The target was the hydrogenase maturation factor HypA from Rhodobacter capsulatus.

Target sequence: MHEMSIVEGIRTAIEEAARANGFAKVTRVRLEIGRLAGVERAALDFAFDVVLRGSLAEGAAVQIIDLPGQAACFDCGKTVEIEHRLDICPECGGTRLLVQGGDEMRIKDLEVL

Starting nanobody, numbered sequentially along the chain: QVQLVESGGGLVQPGGSLRLSCAASGSTISDYANGWYRQAPGKQRELVAHIISDGSTNYADSVKGRFTISRDNAKNTVYLQMNSLKPEDTAVYYCNEGGRYTPDGRLIYPFGYPSWGQGTQVTVSS

Computed backbone of the complex, before any changes:
Amino acid sequence: MHEMSIVEGIRTAIEEAARANGFAKVTRVRLEIGRLAGVERAALDFAFDVVLRGSLAEGAAVQIIDLPGQAACFDCGKTVEIEHRLDICPECGGTRLLVQGGDEMRIKDLEVL
Amino acid sequence: QVQLVESGGGLVQPGGSLRLSCAASGSTISDYANGWYRQAPGKQRELVAHIISDGSTNYADSVKGRFTISRDNAKNTVYLQMNSLKPEDTAVYYCNEGGRYTPDGRLIYPFGYPSWGQGTQVTVSS
């Protein structure tokens, strides 16, 4: 499952950071998630609950920061913001869009103890 | 350097209550997370309660429903209200401040790297 694998990767990163830096508990996780990343929020929330159980991040507050989708329009030559991969260009109505941003997901930071 | 100083411990009978205080010396307590920890003889230090920047709290299962962490920014103090105390709560109690870890590998504490103080002894005995 896409969201389970994402959160498993986050747990691994958190555990490595804790070993290297000596913190014992994560109290908040801030994530930046692009609107085009294909992440379903309810599935992500479920994955956090399951995957972080028993870890140093169990019970951490999870904050999601939305990043806008960005695309280059080959029809008008402009870079535009889009909400979905199948959107048309809001400037010209063209359909030839190349996604340039907003499909990433990363840890912004952690609050730790 | 800022020091966090624990106080309020003592000897109490089972079922009794104590309120521990954690105060910053020479500065204000940050709005990062704050935690209360305890360490019994021969055991590892464990986190029993924490409060995060938005005021949300979390507790270890062993103390849930009996302990309450709170923070009073006007008094520059973090409290641990401990009710229905049991002999297994006997330990030295410590407070500490949290930090922020960023993806570039930096761990930042508001007042420098924290160190453990002497703590405050809580003894629950009949």

All structures and binding effects described here were predicted by computation, not measured in a laboratory.

The first substitution was G99→I in the binder's CDR3, where glycine made a backbone-to-backbone hydrogen bond with target V112. Variant G99→I was predicted to be strongly affinity-lowering, and the starting design remained the incumbent. No reliable pose emerged. A branched side chain may have been hard to fit where the two backbones ran so close.

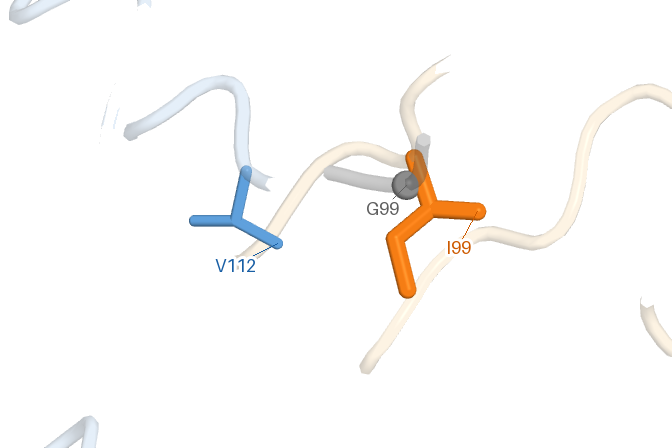
G99→I near target V112, with the old side chain in gray, the new one in orange and the target in blue. The close-ups each come from a single predicted structure, whose polar contacts are dashed; only those that persist from model to model count as bonds in the text.

Y101→D changed a CDR3 tyrosine that packed against target A17, N21, F23 and L110 and shared a backbone hydrogen bond with L110. The Y101→D variant was expected to bind far more weakly than the incumbent. The complex could not be modelled with confidence. Aspartate probably covered too little of this largely nonpolar patch and brought a charge that was costly to bury.

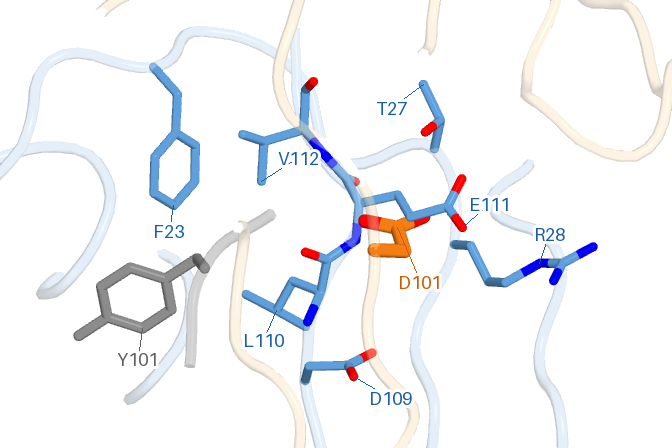
Y101→D laid onto the earlier design's pose, with target F23, L110, V112 and their neighbours.

G99→M put a long, flexible side chain on the glycine that bonded to target V112. Carrying G99→M, the binder was predicted to be impaired in binding relative to the incumbent. Methionine kept the backbone bond and packed against target V112 and L113. Other contacts shifted, however, and the losses included the hydrogen bond from binder S53 to target E111 and the salt bridge from binder D54 to target R28. Making room for the side chain apparently cost more than its packing returned.

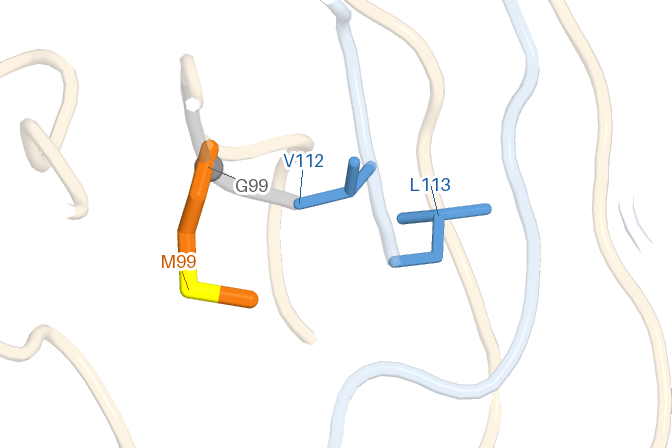
G99→M beside target V112 and L113.

In CDR2, I52→T replaced an isoleucine that rested against target T27. Variant I52→T was computed to be affinity-enhancing and became the incumbent. Threonine still touched T27. Binder N58 and P103 gained contacts with target G59 and I107, respectively, while binder H50 lost target L113 and binder R100 came near the like-charged target R28. A smaller, more polar side chain may have sat more comfortably on this polar stretch of strand.

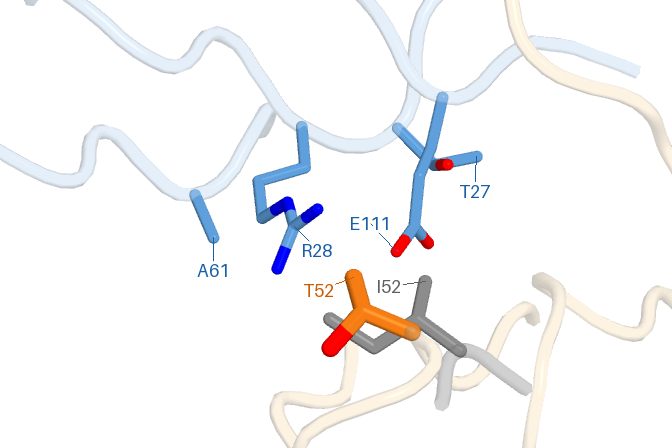
I52→T among target T27, R28, A61 and E111.

R106→S altered a CDR3 arginine that had no lasting contact with the target. The R106→S variant was expected to bind more strongly than the incumbent, and it was carried forward together with T52. Serine made no steady contact either, so the contacts did not explain the gain. An indirect effect on loop shape or overall charge was possible.

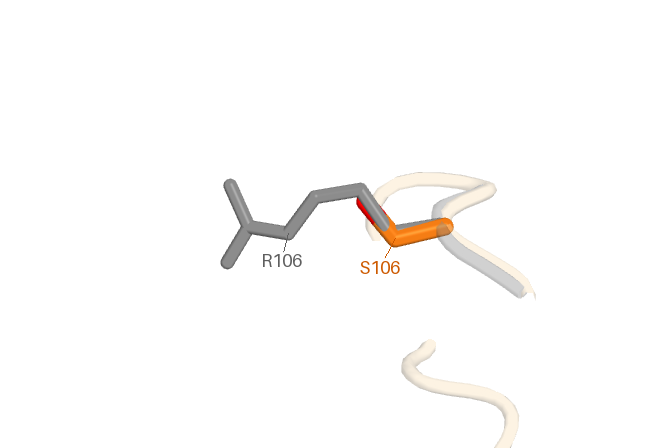
R106→S, with no target residue close enough to be drawn.

S53→Q lengthened a CDR2 serine that held target E111 by two hydrogen bonds, one from its backbone and one from its side chain. Carrying S53→Q, the binder was predicted to be severely impaired in binding. Only the backbone bond survived. Glutamine can also donate hydrogen bonds, but it was presumably too long to reach the carboxylate at the geometry that serine's hydroxyl achieved.

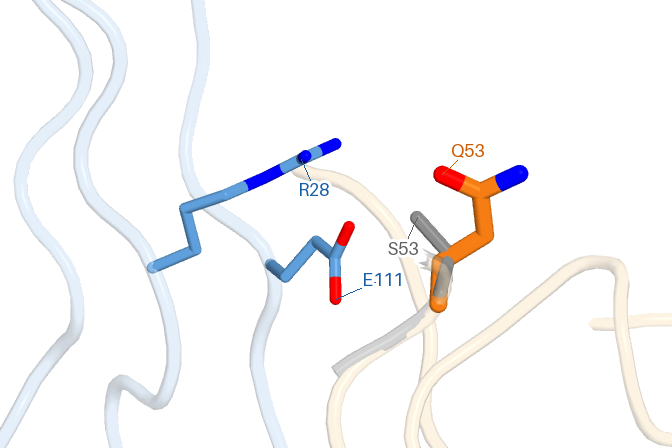
S53→Q near target R28 and E111.

T52→L exchanged the CDR2 threonine lying against target T27 for a larger, nonpolar residue. Variant T52→L was modelled as strongly affinity-lowering. It gave no dependable pose. Since threonine had also outperformed isoleucine, the site seemed to prefer a compact side chain, although size and polarity could not be separated.

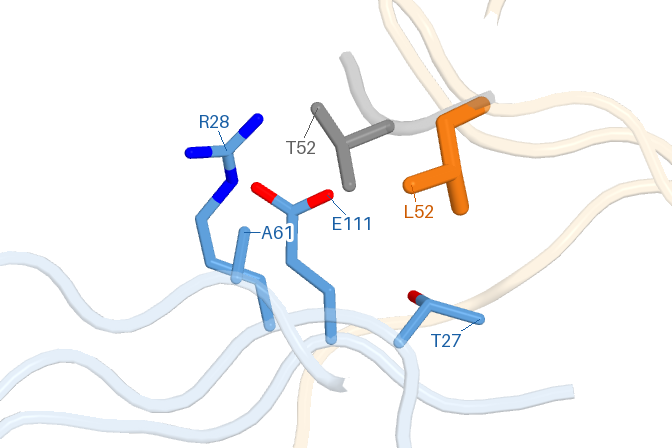
T52→L among target T27, R28, A61 and E111.

Y109→F removed the hydroxyl from a CDR3 tyrosine that only grazed target F23 and V112. The Y109→F variant was expected to show weaker binding than the incumbent. Phenylalanine made firmer contact with V112, so the contacts did not account for the decline. The hydroxyl may have helped the loop hold its shape or face the solvent.

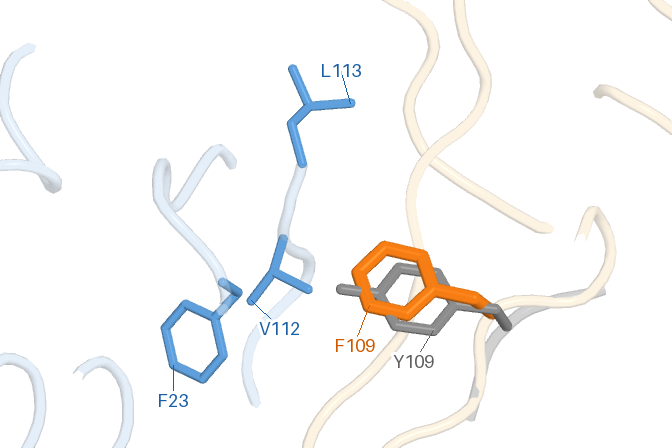
Y109→F near target F23, V112 and L113.

Y101→R placed a long, positive side chain where the binder's tyrosine lay against target A17, N21, F23 and L110. Carrying Y101→R, the binder was predicted to bind much more poorly than the incumbent. Its position on the target was left uncertain. With charges of both signs now disfavored, the patch appeared to want a broad, uncharged ring.

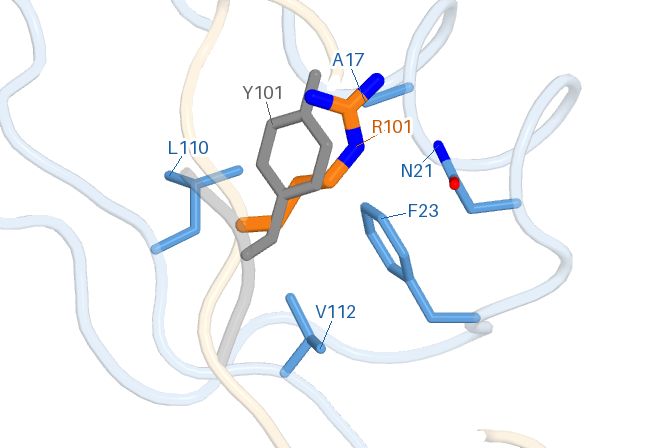
Y101→R among target A17, N21, F23, L110 and V112.

S53→I made the CDR2 serine that bonded twice to target E111 into a branched hydrocarbon. Variant S53→I was computed to be sharply affinity-lowering. No convincing complex was obtained. Isoleucine had no hydroxyl to offer the glutamate and, like glutamine, was larger than serine, which suggested a need for a small hydrogen-bond donor.

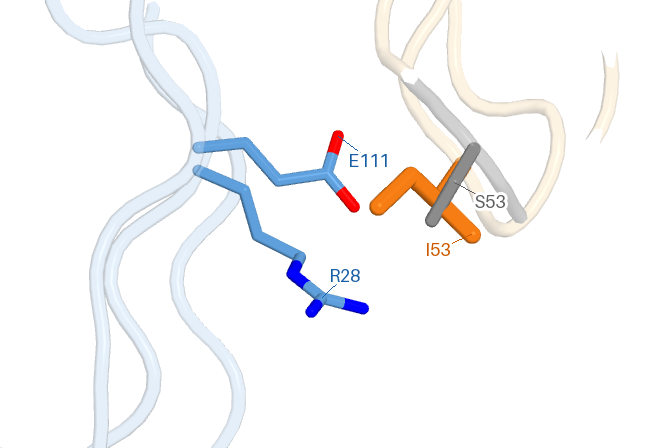
S53→I laid onto the earlier design's pose, near target R28 and E111.

Y101→W enlarged the CDR3 ring that contacted target A17, N21, F23 and L110. The Y101→W variant was expected to show stronger binding and became the incumbent, retaining T52 and S106. Tryptophan kept the backbone bond to L110 and packed against A17, F23 and L110. Its position no longer contacted N21, and binder P103 lost target I107. The wider indole probably covered the nonpolar part of the patch better, even though it touched fewer residues.

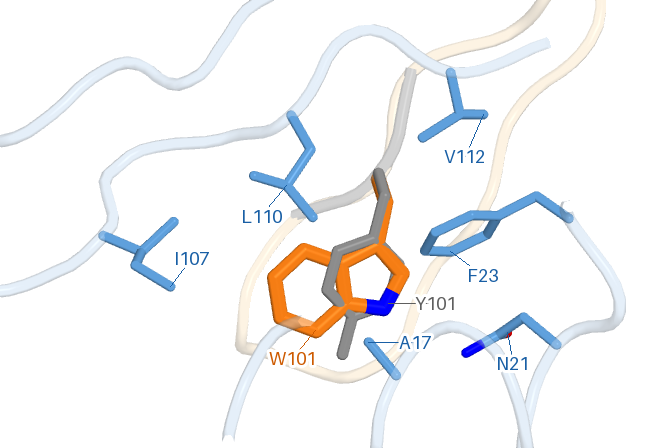
Y101→W among target A17, N21, F23, I107, L110 and V112.

G98→R introduced a large, charged residue at a CDR3 glycine that lightly brushed target V112 and L113. Carrying G98→R, the binder was predicted to be greatly impaired in binding. No pose could be assigned with confidence. The glycine's sparse contacts need not have meant spare room: arginine may have crowded these nonpolar residues or distorted the base of the loop.

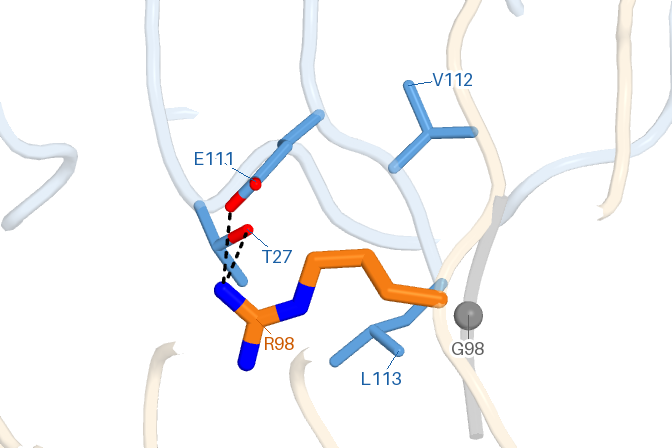
G98→R near target T27, E111, V112 and L113.

G99→P swapped the flexible glycine paired with target V112 for a rigid ring. Variant G99→P was modelled as heavily affinity-lowering. The backbone bond persisted and proline packed against V112. Binder A33 and H50 gained target L113 and binder S53 bonded to target R28, while binder N58 lost its packing against target G59. These contacts did not explain so large a drop, but the results with isoleucine, methionine and proline together implied that the position needed glycine's small size or backbone freedom.

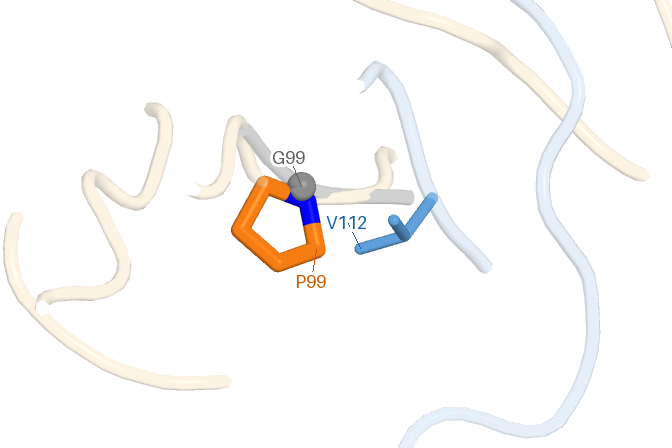
G99→P beside target V112.

T102→P changed a CDR3 threonine that only skimmed target K108 and D109. The T102→P variant was expected to bind far more weakly than the incumbent. Proline touched the same residues just as lightly, while binder S53 gained a hydrogen bond to target R28 and binder L107 met target F23. The contacts offered no cause for the loss. Proline may have strained the backbone immediately after binder W101.

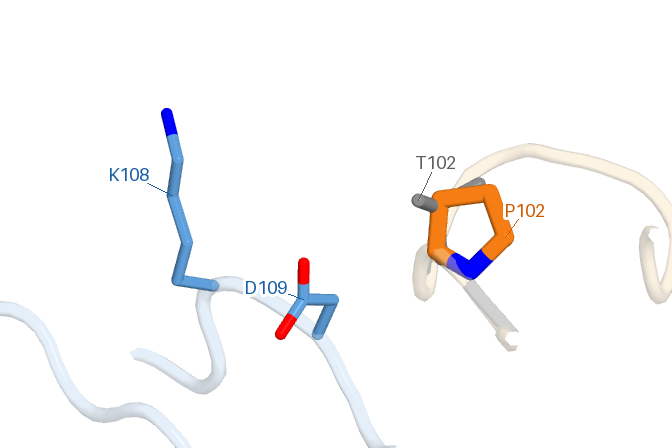
T102→P near target K108 and D109.

In CDR1, A33→H enlarged an alanine that sat against target T27. Carrying A33→H, the binder was predicted to be impaired in binding relative to the incumbent. Histidine packed against target E111 instead. Binder H50 gained target L113 and binder S53 bonded to target R28, but binder N58 stopped packing against target G59. The ring was probably too large for the space that the methyl group had filled.

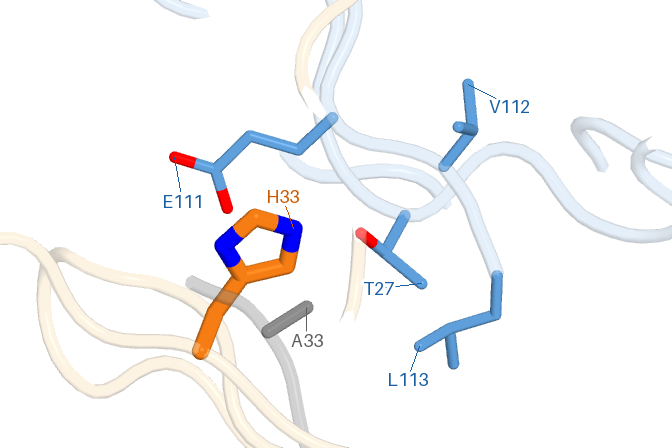
A33→H among target T27, E111, V112 and L113.

N58→D added a negative charge to a CDR2 asparagine that packed against target G59 and hydrogen-bonded to its backbone. Variant N58→D was predicted to be affinity-preserving, and the incumbent kept its place. Aspartate retained the packing but lost the bond, and binder A33 picked up target L113. Either that hydrogen bond contributed little or the new contact offset its loss.

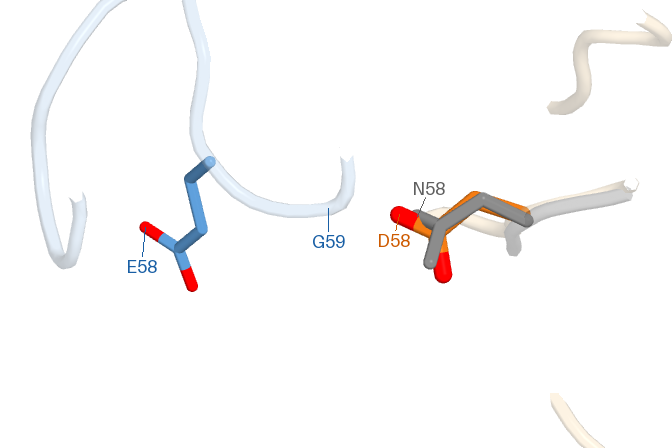
N58→D near target E58 and G59.

T102→S trimmed a methyl group from the CDR3 threonine at the edge of target K108 and D109. The T102→S variant was expected to bind on par with the incumbent and was not adopted. Serine's contacts were equally faint, while binder S53 and D54 made additional contacts with target R28. The methyl group seemed dispensable, which supported a backbone explanation for the result with proline.

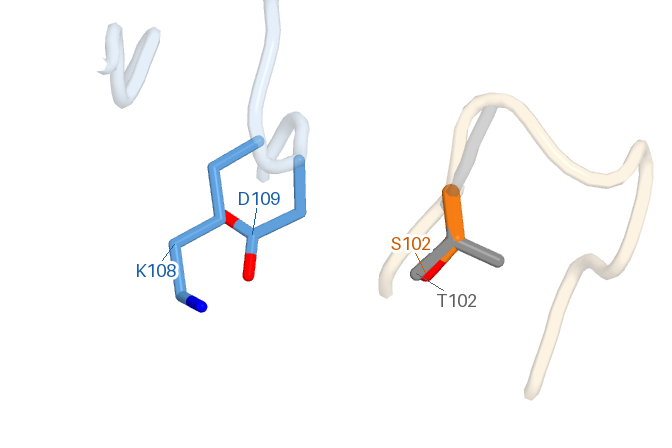
T102→S near target K108 and D109.

S56→L put a nonpolar side chain on a CDR2 serine that scarcely reached target A61. Carrying S56→L, the binder was predicted to be essentially unchanged in binding, so the incumbent stayed. Leucine did pack against A61, but a small and probably exposed contact seemed to add little.

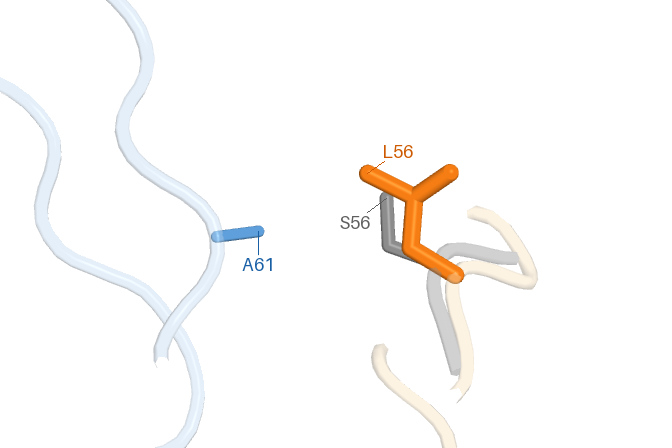
S56→L beside target A61.

W101→D replaced the CDR3 tryptophan that covered target A17, F23 and L110 and bonded to the L110 backbone. Variant W101→D was computed to be strongly affinity-lowering. As with the earlier aspartate at this position, no reliable pose was found. The other retained substitutions evidently could not make up for a missing aromatic ring.

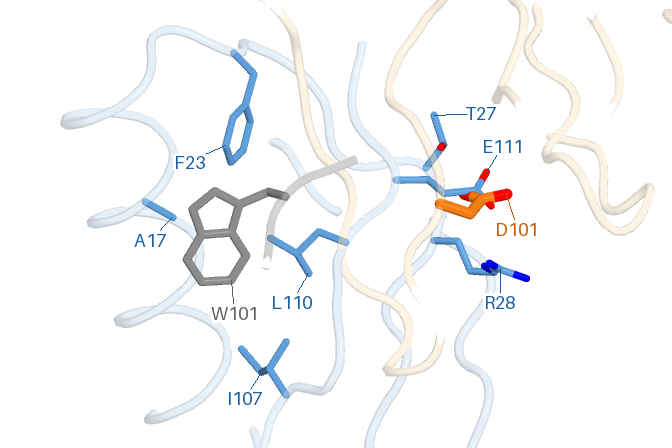
W101→D laid onto the earlier design's pose, with target A17, F23, L110 and their neighbours.

The best design overall carried I52→T, R106→S and Y101→W. It was predicted to bind far better than the starting nanobody, with a confidently modelled interface.

Final sequence: QVQLVESGGGLVQPGGSLRLSCAASGSTISDYANGWYRQAPGKQRELVAHITSDGSTNYADSVKGRFTISRDNAKNTVYLQMNSLKPEDTAVYYCNEGGRWTPDGSLIYPFGYPSWGQGTQVTVSS

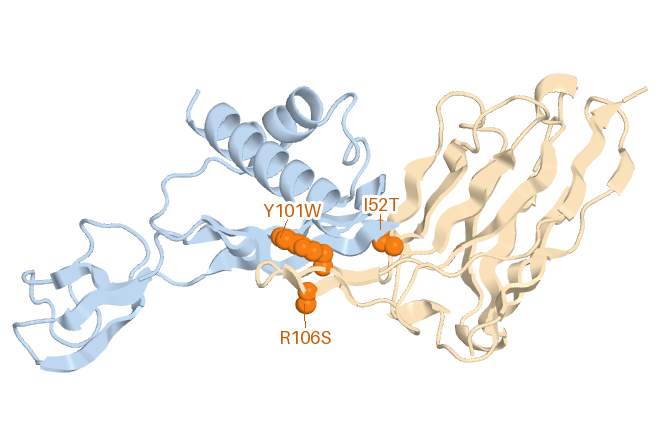
The final complex, with the target in pale blue, the binder in pale orange and the side chains that differ from the start as orange spheres.

The predictions favored a binder whose CDR3 paired with the target's C-terminal strand, through backbone bonds from binder G99 to target V112 and from binder W101 to target L110. Position 101 needed a large aromatic side chain over target A17, F23 and L110, with tryptophan preferred to tyrosine. Glycine was favored at binder 98 and 99. Around target T27, compact residues did best, namely alanine at binder 33 and threonine at 52, and serine at 53 suited target E111. The model also retained salt bridges from binder D54 to target R28 and from binder R100 to target D109 and E111, along with binder L47 against target K25 and L113, although these positions were never varied.

The predictions argued against charge at binder 101, added bulk at 33, 52, 53, 98 or 99, and proline at 99 or 102. They preferred tyrosine to phenylalanine at 109 and serine to arginine at 106, for reasons the contacts did not reveal. Leucine at 56, aspartate at 58 and serine at 102 were tolerated without benefit, and an extra contact was not in itself a sign of better predicted binding.